Scientist: The target is a glutathione-dependent peroxiredoxin from Rhodobacterales: MTISIGENLPAGSLMTIGESGPEPVALEHLTKGRKVVIFGLPGAFTGTCSTAHLPSFMRTVGDFKAKGVDEIICLSVNDPFVMDAWDKAHGASEAGVTMLADPVGDLTVAMGLEFNAPAIGFVNRSRRYSALVEDGVLKVLNEEEAPGTCEISAGETLLAQI

The starting design is a 63-residue minibinder: DEELYRRILPYVRRFQRRYRSRLTEDQWYAFIFYLEWFLERNPDADPDEVDDFARRIFRRLRR

Here is the predicted structure of the unmutated complex.
Amino acid sequence: MTISIGENLPAGSLMTIGESGPEPVALEHLTKGRKVVIFGLPGAFTGTCSTAHLPSFMRTVGDFKAKGVDEIICLSVNDPFVMDAWDKAHGASEAGVTMLADPVGDLTVAMGLEFNAPAIGFVNRSRRYSALVEDGVLKVLNEEEAPGTCEISAGETLLAQI
Amino acid sequence: DEELYRRILPYVRRFQRRYRSRLTEDQWYAFIFYLEWFLERNPDADPDEVDDFARRIFRRLRR
Repeated sequence: MTISIGENLPAGSLMTIGESGPEPVALEHLTKGRKVVIFGLPGAFTGTCSTAHLPSFMRTVGDFKAKGVDEIICLSVNDPFVMDAWDKAHGASEAGVTMLADPVGDLTVAMGLEFNAPAIGFVNRSRRYSALVEDGVLKVLNEEEAPGTCEISAGETLLAQI
Repeated sequence: DEELYRRILPYVRRFQRRYRSRLTEDQWYAFIFYLEWFLERNPDADPDEVDDFARRIFRRLRR
């Protein structure tokens, strides 16, 4: 069941590569008392994610920050090593996007934003969406109807709604 | 790469009209990722080559 506007985000222990290697990141530590953008996507290194969705947030970071957004988070059901490699390939963290893994998809499933394509080995992968979260409460959710589109969930689209 | 996305989108819309109702949701999502892979790896593919690939993947996903 997909999370609704006005609900609190579920608790989530995410993963990143920090200075000492793989590190957990508690989602509520990122969202409590803060205005946060979260965008989710099917996977690191996939076509639309790499060519459209991630770039749309990389180029709009400054504009989001000017509107009081404290952090722009990319969320994907991947392990943290894959997310780190993808980050480096695009310079995403250098552009100001926080790249986080949901390595078993627990948070993604808890939000009801998962999809499956087992013929290509995708299980509990993230649908394509963008979201505004204030103090842990979902304020805006733009979910694509199909994984090959990046229109309603693009950075510019969310930016215009804030 | 904005050029790749611009190529992908028209094909997604074309094949949604042609195939979406004949696939399960899981099969349709898999189809999209096959298409993205093909277009990324074959930047010079013409529309007939893309159509041929799409037909093969549609048949594979259905059995």

How does it sit?

Colleague: All structures and outcomes here are computed, and none is measured. On the binder's first helix, Leu4 meets target Thr51, Tyr5 meets target Thr48, Ala52 and Cys150, and Arg13 pairs with target Glu151. On the second, Tyr29 and Phe33 cover a hydrophobic patch including target Phe115, Ile120 and Pro147, Glu25 pairs with target Arg127, and Glu36 hydrogen-bonds to target Thr48.

Scientist: Binder Asp26, on the second helix, lies against target Asn116 and Pro118. What does D26E do?

Colleague: It is predicted to improve binding, giving the new working design. Glu26 keeps both partners, while binder Tyr29 gains contact with target Ala146 and a hydrogen bond to the target's Glu145 backbone. The longer acid may let the helix settle more comfortably.

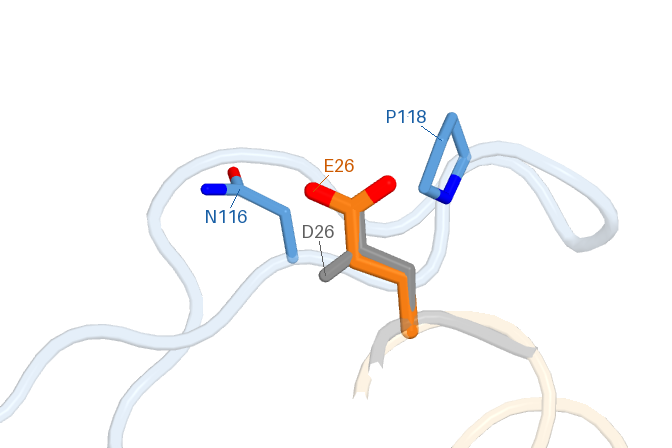
D26E beside target Asn116 and Pro118, with the old side chain gray, the new one orange and target residues blue. Each close-up shows one of several predicted models, with close polar atoms joined by dashes; the text goes by what most predictions agree on, which may be fewer bonds.

Scientist: And L9K with P47Q? Binder Leu9 now only grazes target Gly148, Thr149 and Glu151, and binder Pro47, on the third helix, has no lasting contact.

Colleague: Predicted binding is about the same, so neither is kept. Lys9 forms a salt bridge with target Glu151, without evident net benefit, and Gln47 stays off the interface.

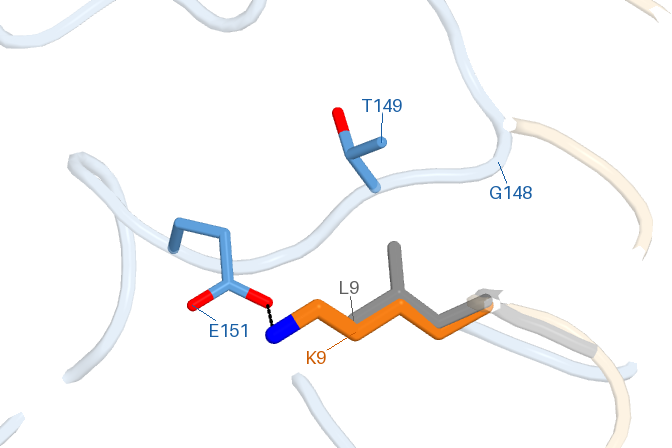
L9K near target Gly148, Thr149 and Glu151.

Scientist: What about Y29L with E36Q? Binder Tyr29 touches target Phe115, Ala146 and Pro147 and hydrogen-bonds to Arg127 and Glu145. Binder Glu36 bonds to the target's Gly47 and Thr48 backbone and the Thr48 side chain.

Colleague: That design is predicted to bind far more weakly. Leu29 retains only target Phe115 and Pro147, and Gln36 loses the backbone bonds. Losing polar anchors at both sites probably hurts, though their shares can't be separated.

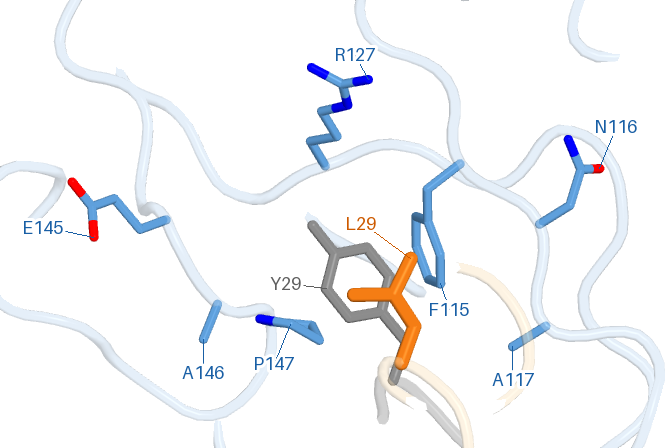
Y29L among target Phe115, Arg127, Glu145, Ala146 and Pro147.

Scientist: Binder Arg13 has no steady partner in the working design. Does R13K matter?

Colleague: The calculation is essentially indifferent. Lys13 reaches target Glu151, but an exposed salt bridge may gain little over contact with water.

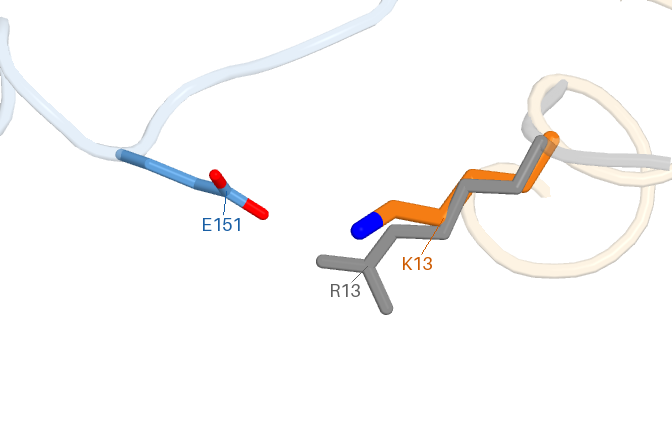
R13K with target Glu151.

Scientist: How about D1N, where the binder's first residue brushes target Thr51?

Colleague: Predicted binding holds level. Asn1 is just as marginal, so the charge seems unimportant.

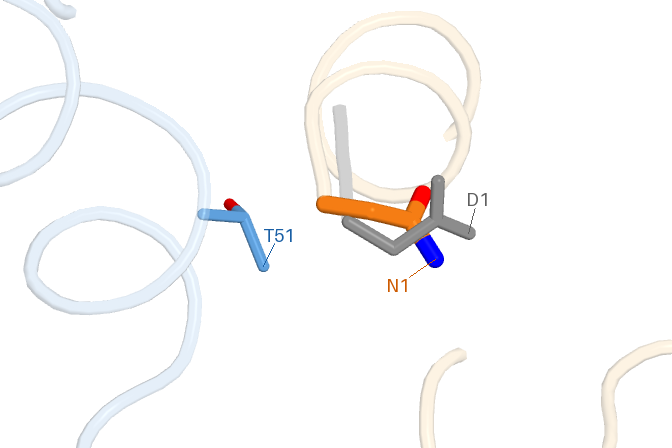
D1N near target Thr51.

Scientist: E2A removes the binder's salt bridge from Glu2 to target Arg59. What follows?

Colleague: There is little predicted change. Ala2 only skims target Thr51, which suggests that this peripheral bridge is dispensable.

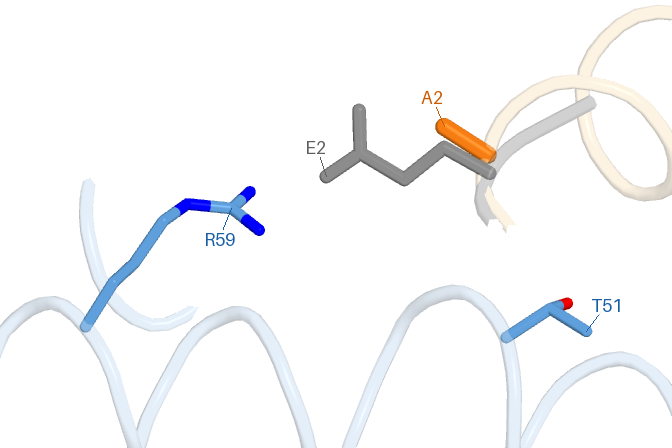
E2A with target Thr51 and Arg59.

Scientist: Suppose R13K comes with R41H, on the second helix. Neither binder arginine holds the target steadily.

Colleague: The pair is neither favored nor disfavored. Neither replacement finds a steady partner, and the working design stays.

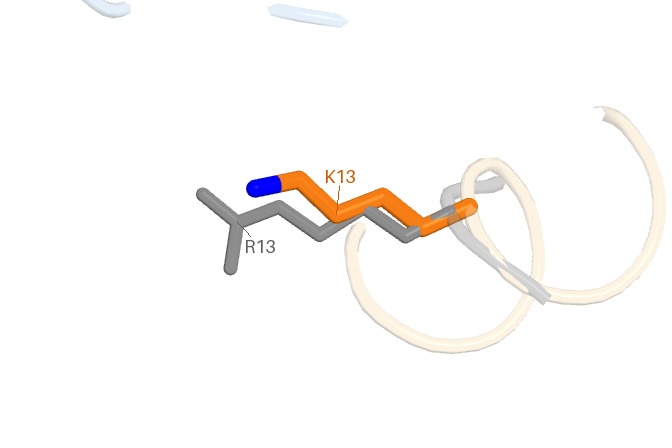
R13K, with no target residue close enough to draw.

Scientist: What of Y29I with I32W? Binder Tyr29 has its packing and hydrogen bonds, and Ile32 rests on target Pro147.

Colleague: This is a poorer predicted binder. Ile29 touches target Phe115, Ala117 and Pro147 but makes no hydrogen bonds, while Trp32 extends to target Gly148. Either the lost tyrosine or the added bulk could be responsible.

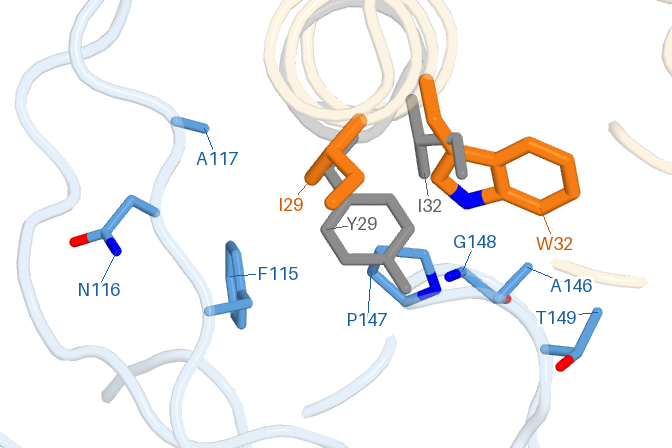
Y29I and I32W near target Phe115, Ala117, Pro147 and Gly148.

Scientist: And E26S with E36K? These binder glutamates meet target Asn116 and Pro118, and Gly47 and Thr48, respectively.

Colleague: Together they are strongly disfavored by the calculation, with no reliable placement from which to read contacts. Lysine plausibly clashes with backbone NH groups that suit a carboxylate, but Ser26 may contribute too.

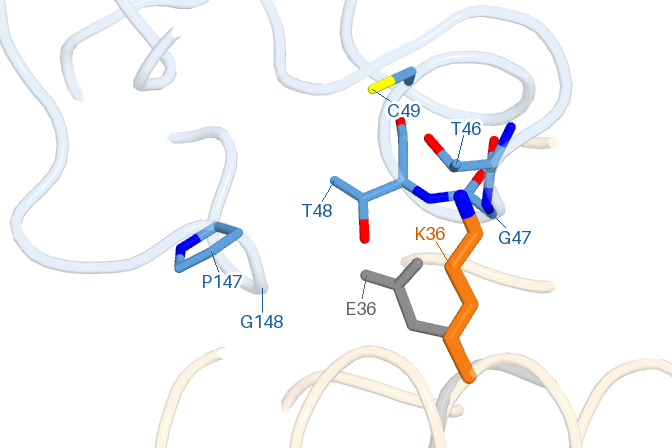
E36K laid onto the working design's pose, near target Thr46, Gly47 and Thr48.

Scientist: Binder Ala30 sits just at the edge of contact with target Ala117, Ala119 and Ile120. How does A30V fare?

Colleague: It is predicted to impair binding. Val30 presses against target Ala117 and Ile120, but binder Tyr29 loses target Glu145 and Ala146, and binder Phe33 loses target Pro147. The branched side chain may wedge the helix away.

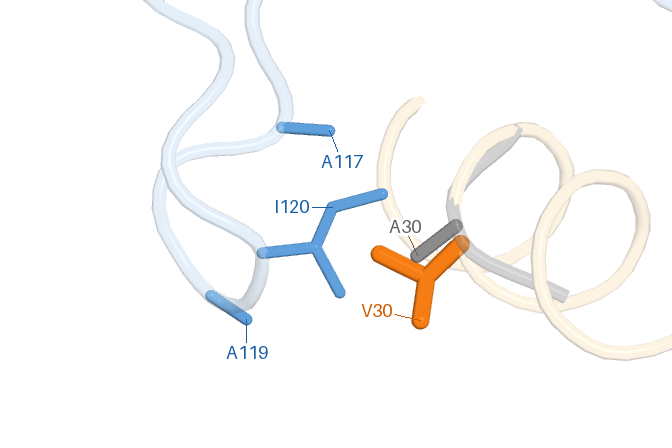
A30V facing target Ala117, Ala119 and Ile120.

Scientist: What about L9K with P10F? Binder Leu9 lightly touches target Gly148, Thr149 and Glu151, and Pro10 has no regular partner.

Colleague: This design is predicted to bind more tightly, and both edits enter the working design. Lys9 pairs with target Glu151, binder Ile8 gains target Gly47, and Phe10 makes no steady contact. Replacing proline may regularize the first helix, but P10F never appears alone, so the credit is shared.

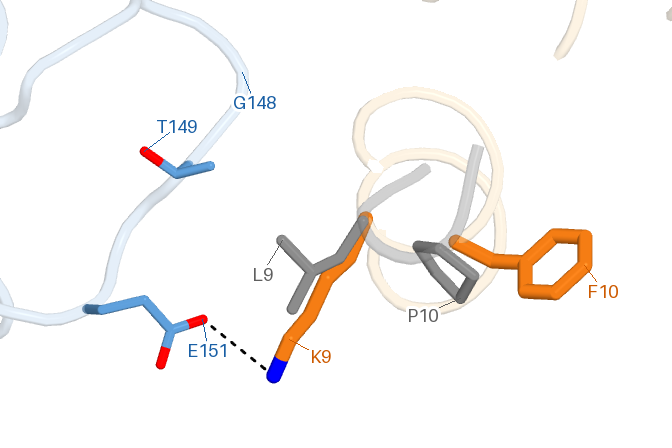
L9K and P10F near target Gly148, Thr149 and Glu151.

Scientist: Does R13K behave differently here, with binder Arg13 still unpartnered?

Colleague: Predicted binding hardly moves. Lys13 also lacks a steady contact, so the two bases seem interchangeable.

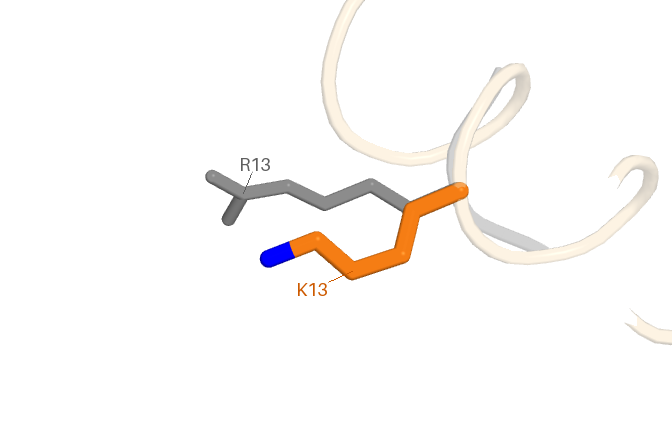
R13K, with no target residue within drawing range.

Scientist: And D1S, where binder Asp1 skims target Thr51?

Colleague: The prediction is much the same. Ser1 stays at the fringe, and Asp1 is retained.

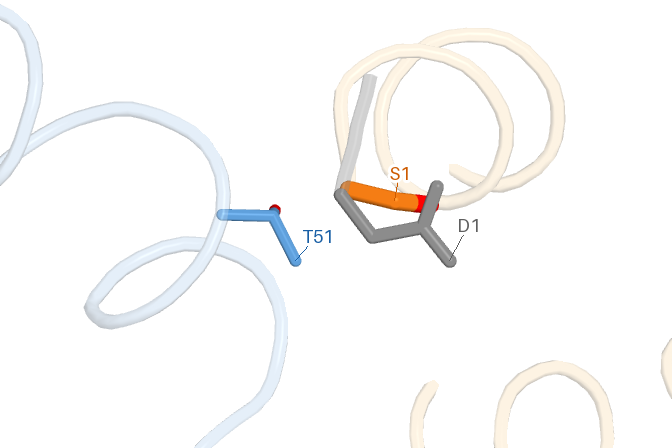
D1S near target Thr51.

Scientist: Consider K9R with E36D. Binder Lys9 pairs with target Glu151, and Glu36 bonds to target Gly47 and Thr48.

Colleague: The calculation disfavors it. Arg9 keeps the bridge and Asp36 keeps the hydrogen bonds, though binder Ile8 loses target Gly47. A shorter acid might strain the fit, but the contacts don't settle the cause.

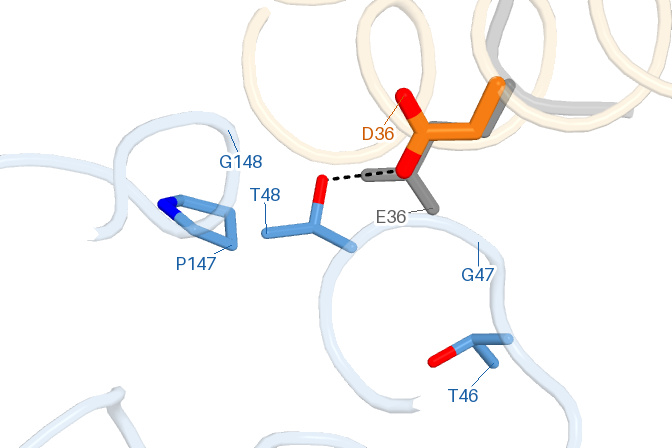
E36D beside target Thr46, Gly47 and Thr48.

Scientist: How about Y5N with K9I? Binder Tyr5 covers target Thr48, Ala52 and Cys150, hydrogen-bonding to Cys150 and Glu151, while Lys9 has its salt bridge.

Colleague: Binding is predicted to be weaker. Asn5 keeps target Ala52 and the Cys150 backbone bond but little else. Ile9 lies against target Thr149 and Glu151, and binder Arg13 takes over the bridge. The missing ring is a plausible cause, though it isn't isolated.

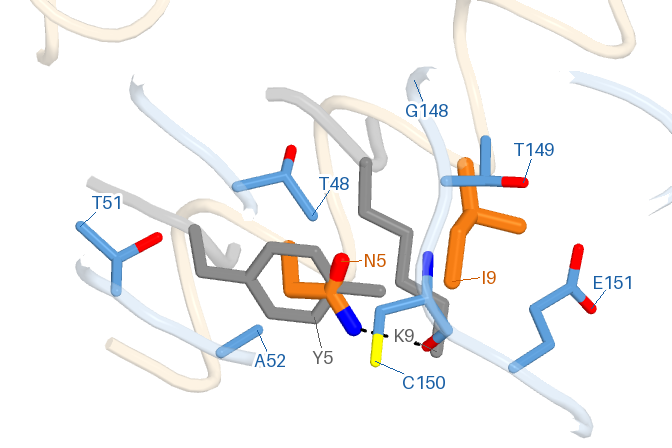
Y5N and K9I near target Thr48, Ala52, Thr149, Cys150 and Glu151.

Scientist: What does E26L do to binder Glu26's position against target Asn116 and Pro118?

Colleague: It gives a poorer predicted binder, although Leu26 touches the same residues. Contacts don't explain this, but the site may prefer a long polar side chain.

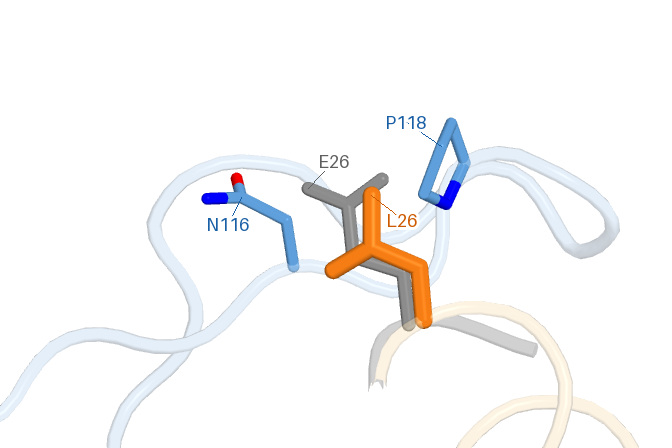
E26L beside target Asn116 and Pro118.

Scientist: Binder Val12, on the first helix, scarcely reaches target Gly148. What about V12T?

Colleague: The calculation favors it, and it joins the working design. Thr12 and binder Ile8 now sit against target Gly148, and binder Trp28 meets target Pro147. Binder Tyr29 loses target Glu145 and Ala146, and binder Phe33 loses target Pro147, so those contacts look negotiable. Threonine may suit the exposed loop backbone while keeping valine's shape.

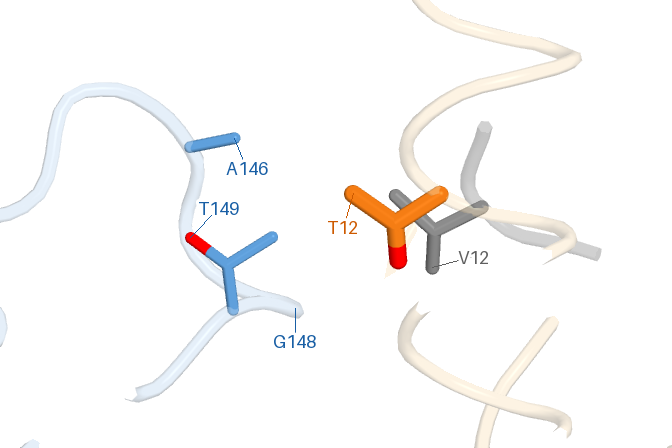
V12T near target Ala146, Gly148 and Thr149.

Scientist: And E26T with Y29F? Binder Glu26 meets target Asn116 and Pro118, and Tyr29 now lies on target Phe115 and Pro147.

Colleague: They are predicted to impair binding. Thr26 loses target Asn116. Phe29 adds target Ala146, but binder Thr12 and Trp28 lose their contacts. The shorter side chain or the missing hydroxyl could shift the fit.

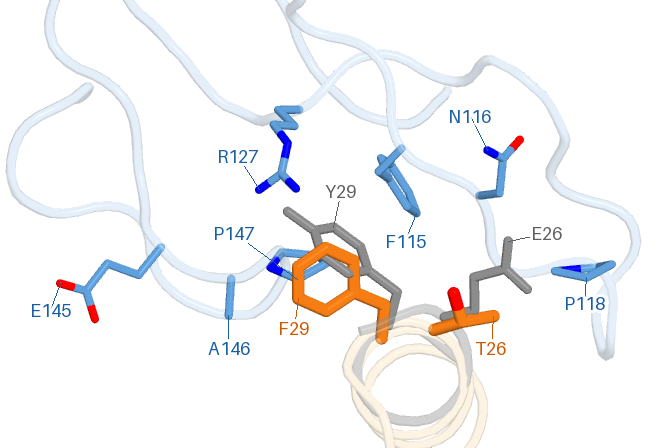
Y29F and E26T near target Phe115, Asn116, Pro118, Ala146 and Pro147.

Scientist: Which design is best overall?

Colleague: The one carrying D26E, L9K, P10F and V12T. It is a far better predicted binder than the start, with a confidently modelled interface: DEELYRRIKFYTRRFQRRYRSRLTEEQWYAFIFYLEWFLERNPDADPDEVDDFARRIFRRLRR

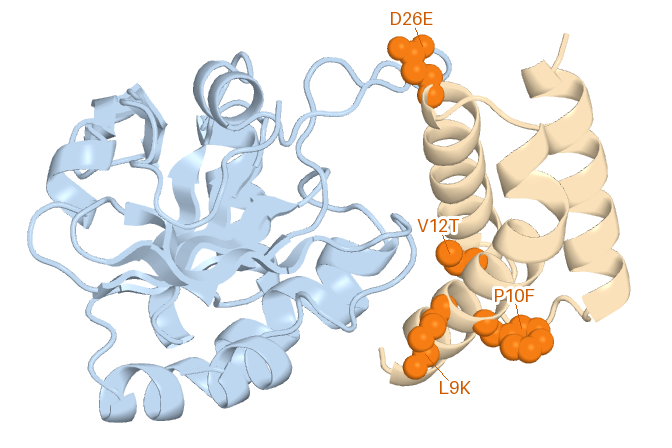
The final complex, with the target pale blue, the binder pale orange and side chains that differ from the start as orange spheres.

Scientist: So what does this target want?

Colleague: The predictions favor aromatic side chains on its hydrophobic surfaces: binder Tyr29 on target Phe115 and Pro147, and binder Tyr5 around target Thr48, Ala52 and Cys150. Binder Phe33 spans target Pro42, Thr46, Phe115, Ile120 and Phe122, though it is never varied. Glutamate is favored at binder position 26, and apparently at 36, facing target Gly47 and Thr48. Small side chains suit the close approaches, with binder Ala30 by target Ile120 and binder Thr12 by target Gly148. Binder Lys9, opposite target Glu151, is favored together with Phe10.

The predictions argue against valine at binder position 30 and leucine at 26. Every design replacing binder Tyr5, Tyr29 or Glu36 is also disfavored, although each includes another edit. The edits at binder positions 1, 2 and 13 make little predicted difference, even when a salt bridge comes or goes.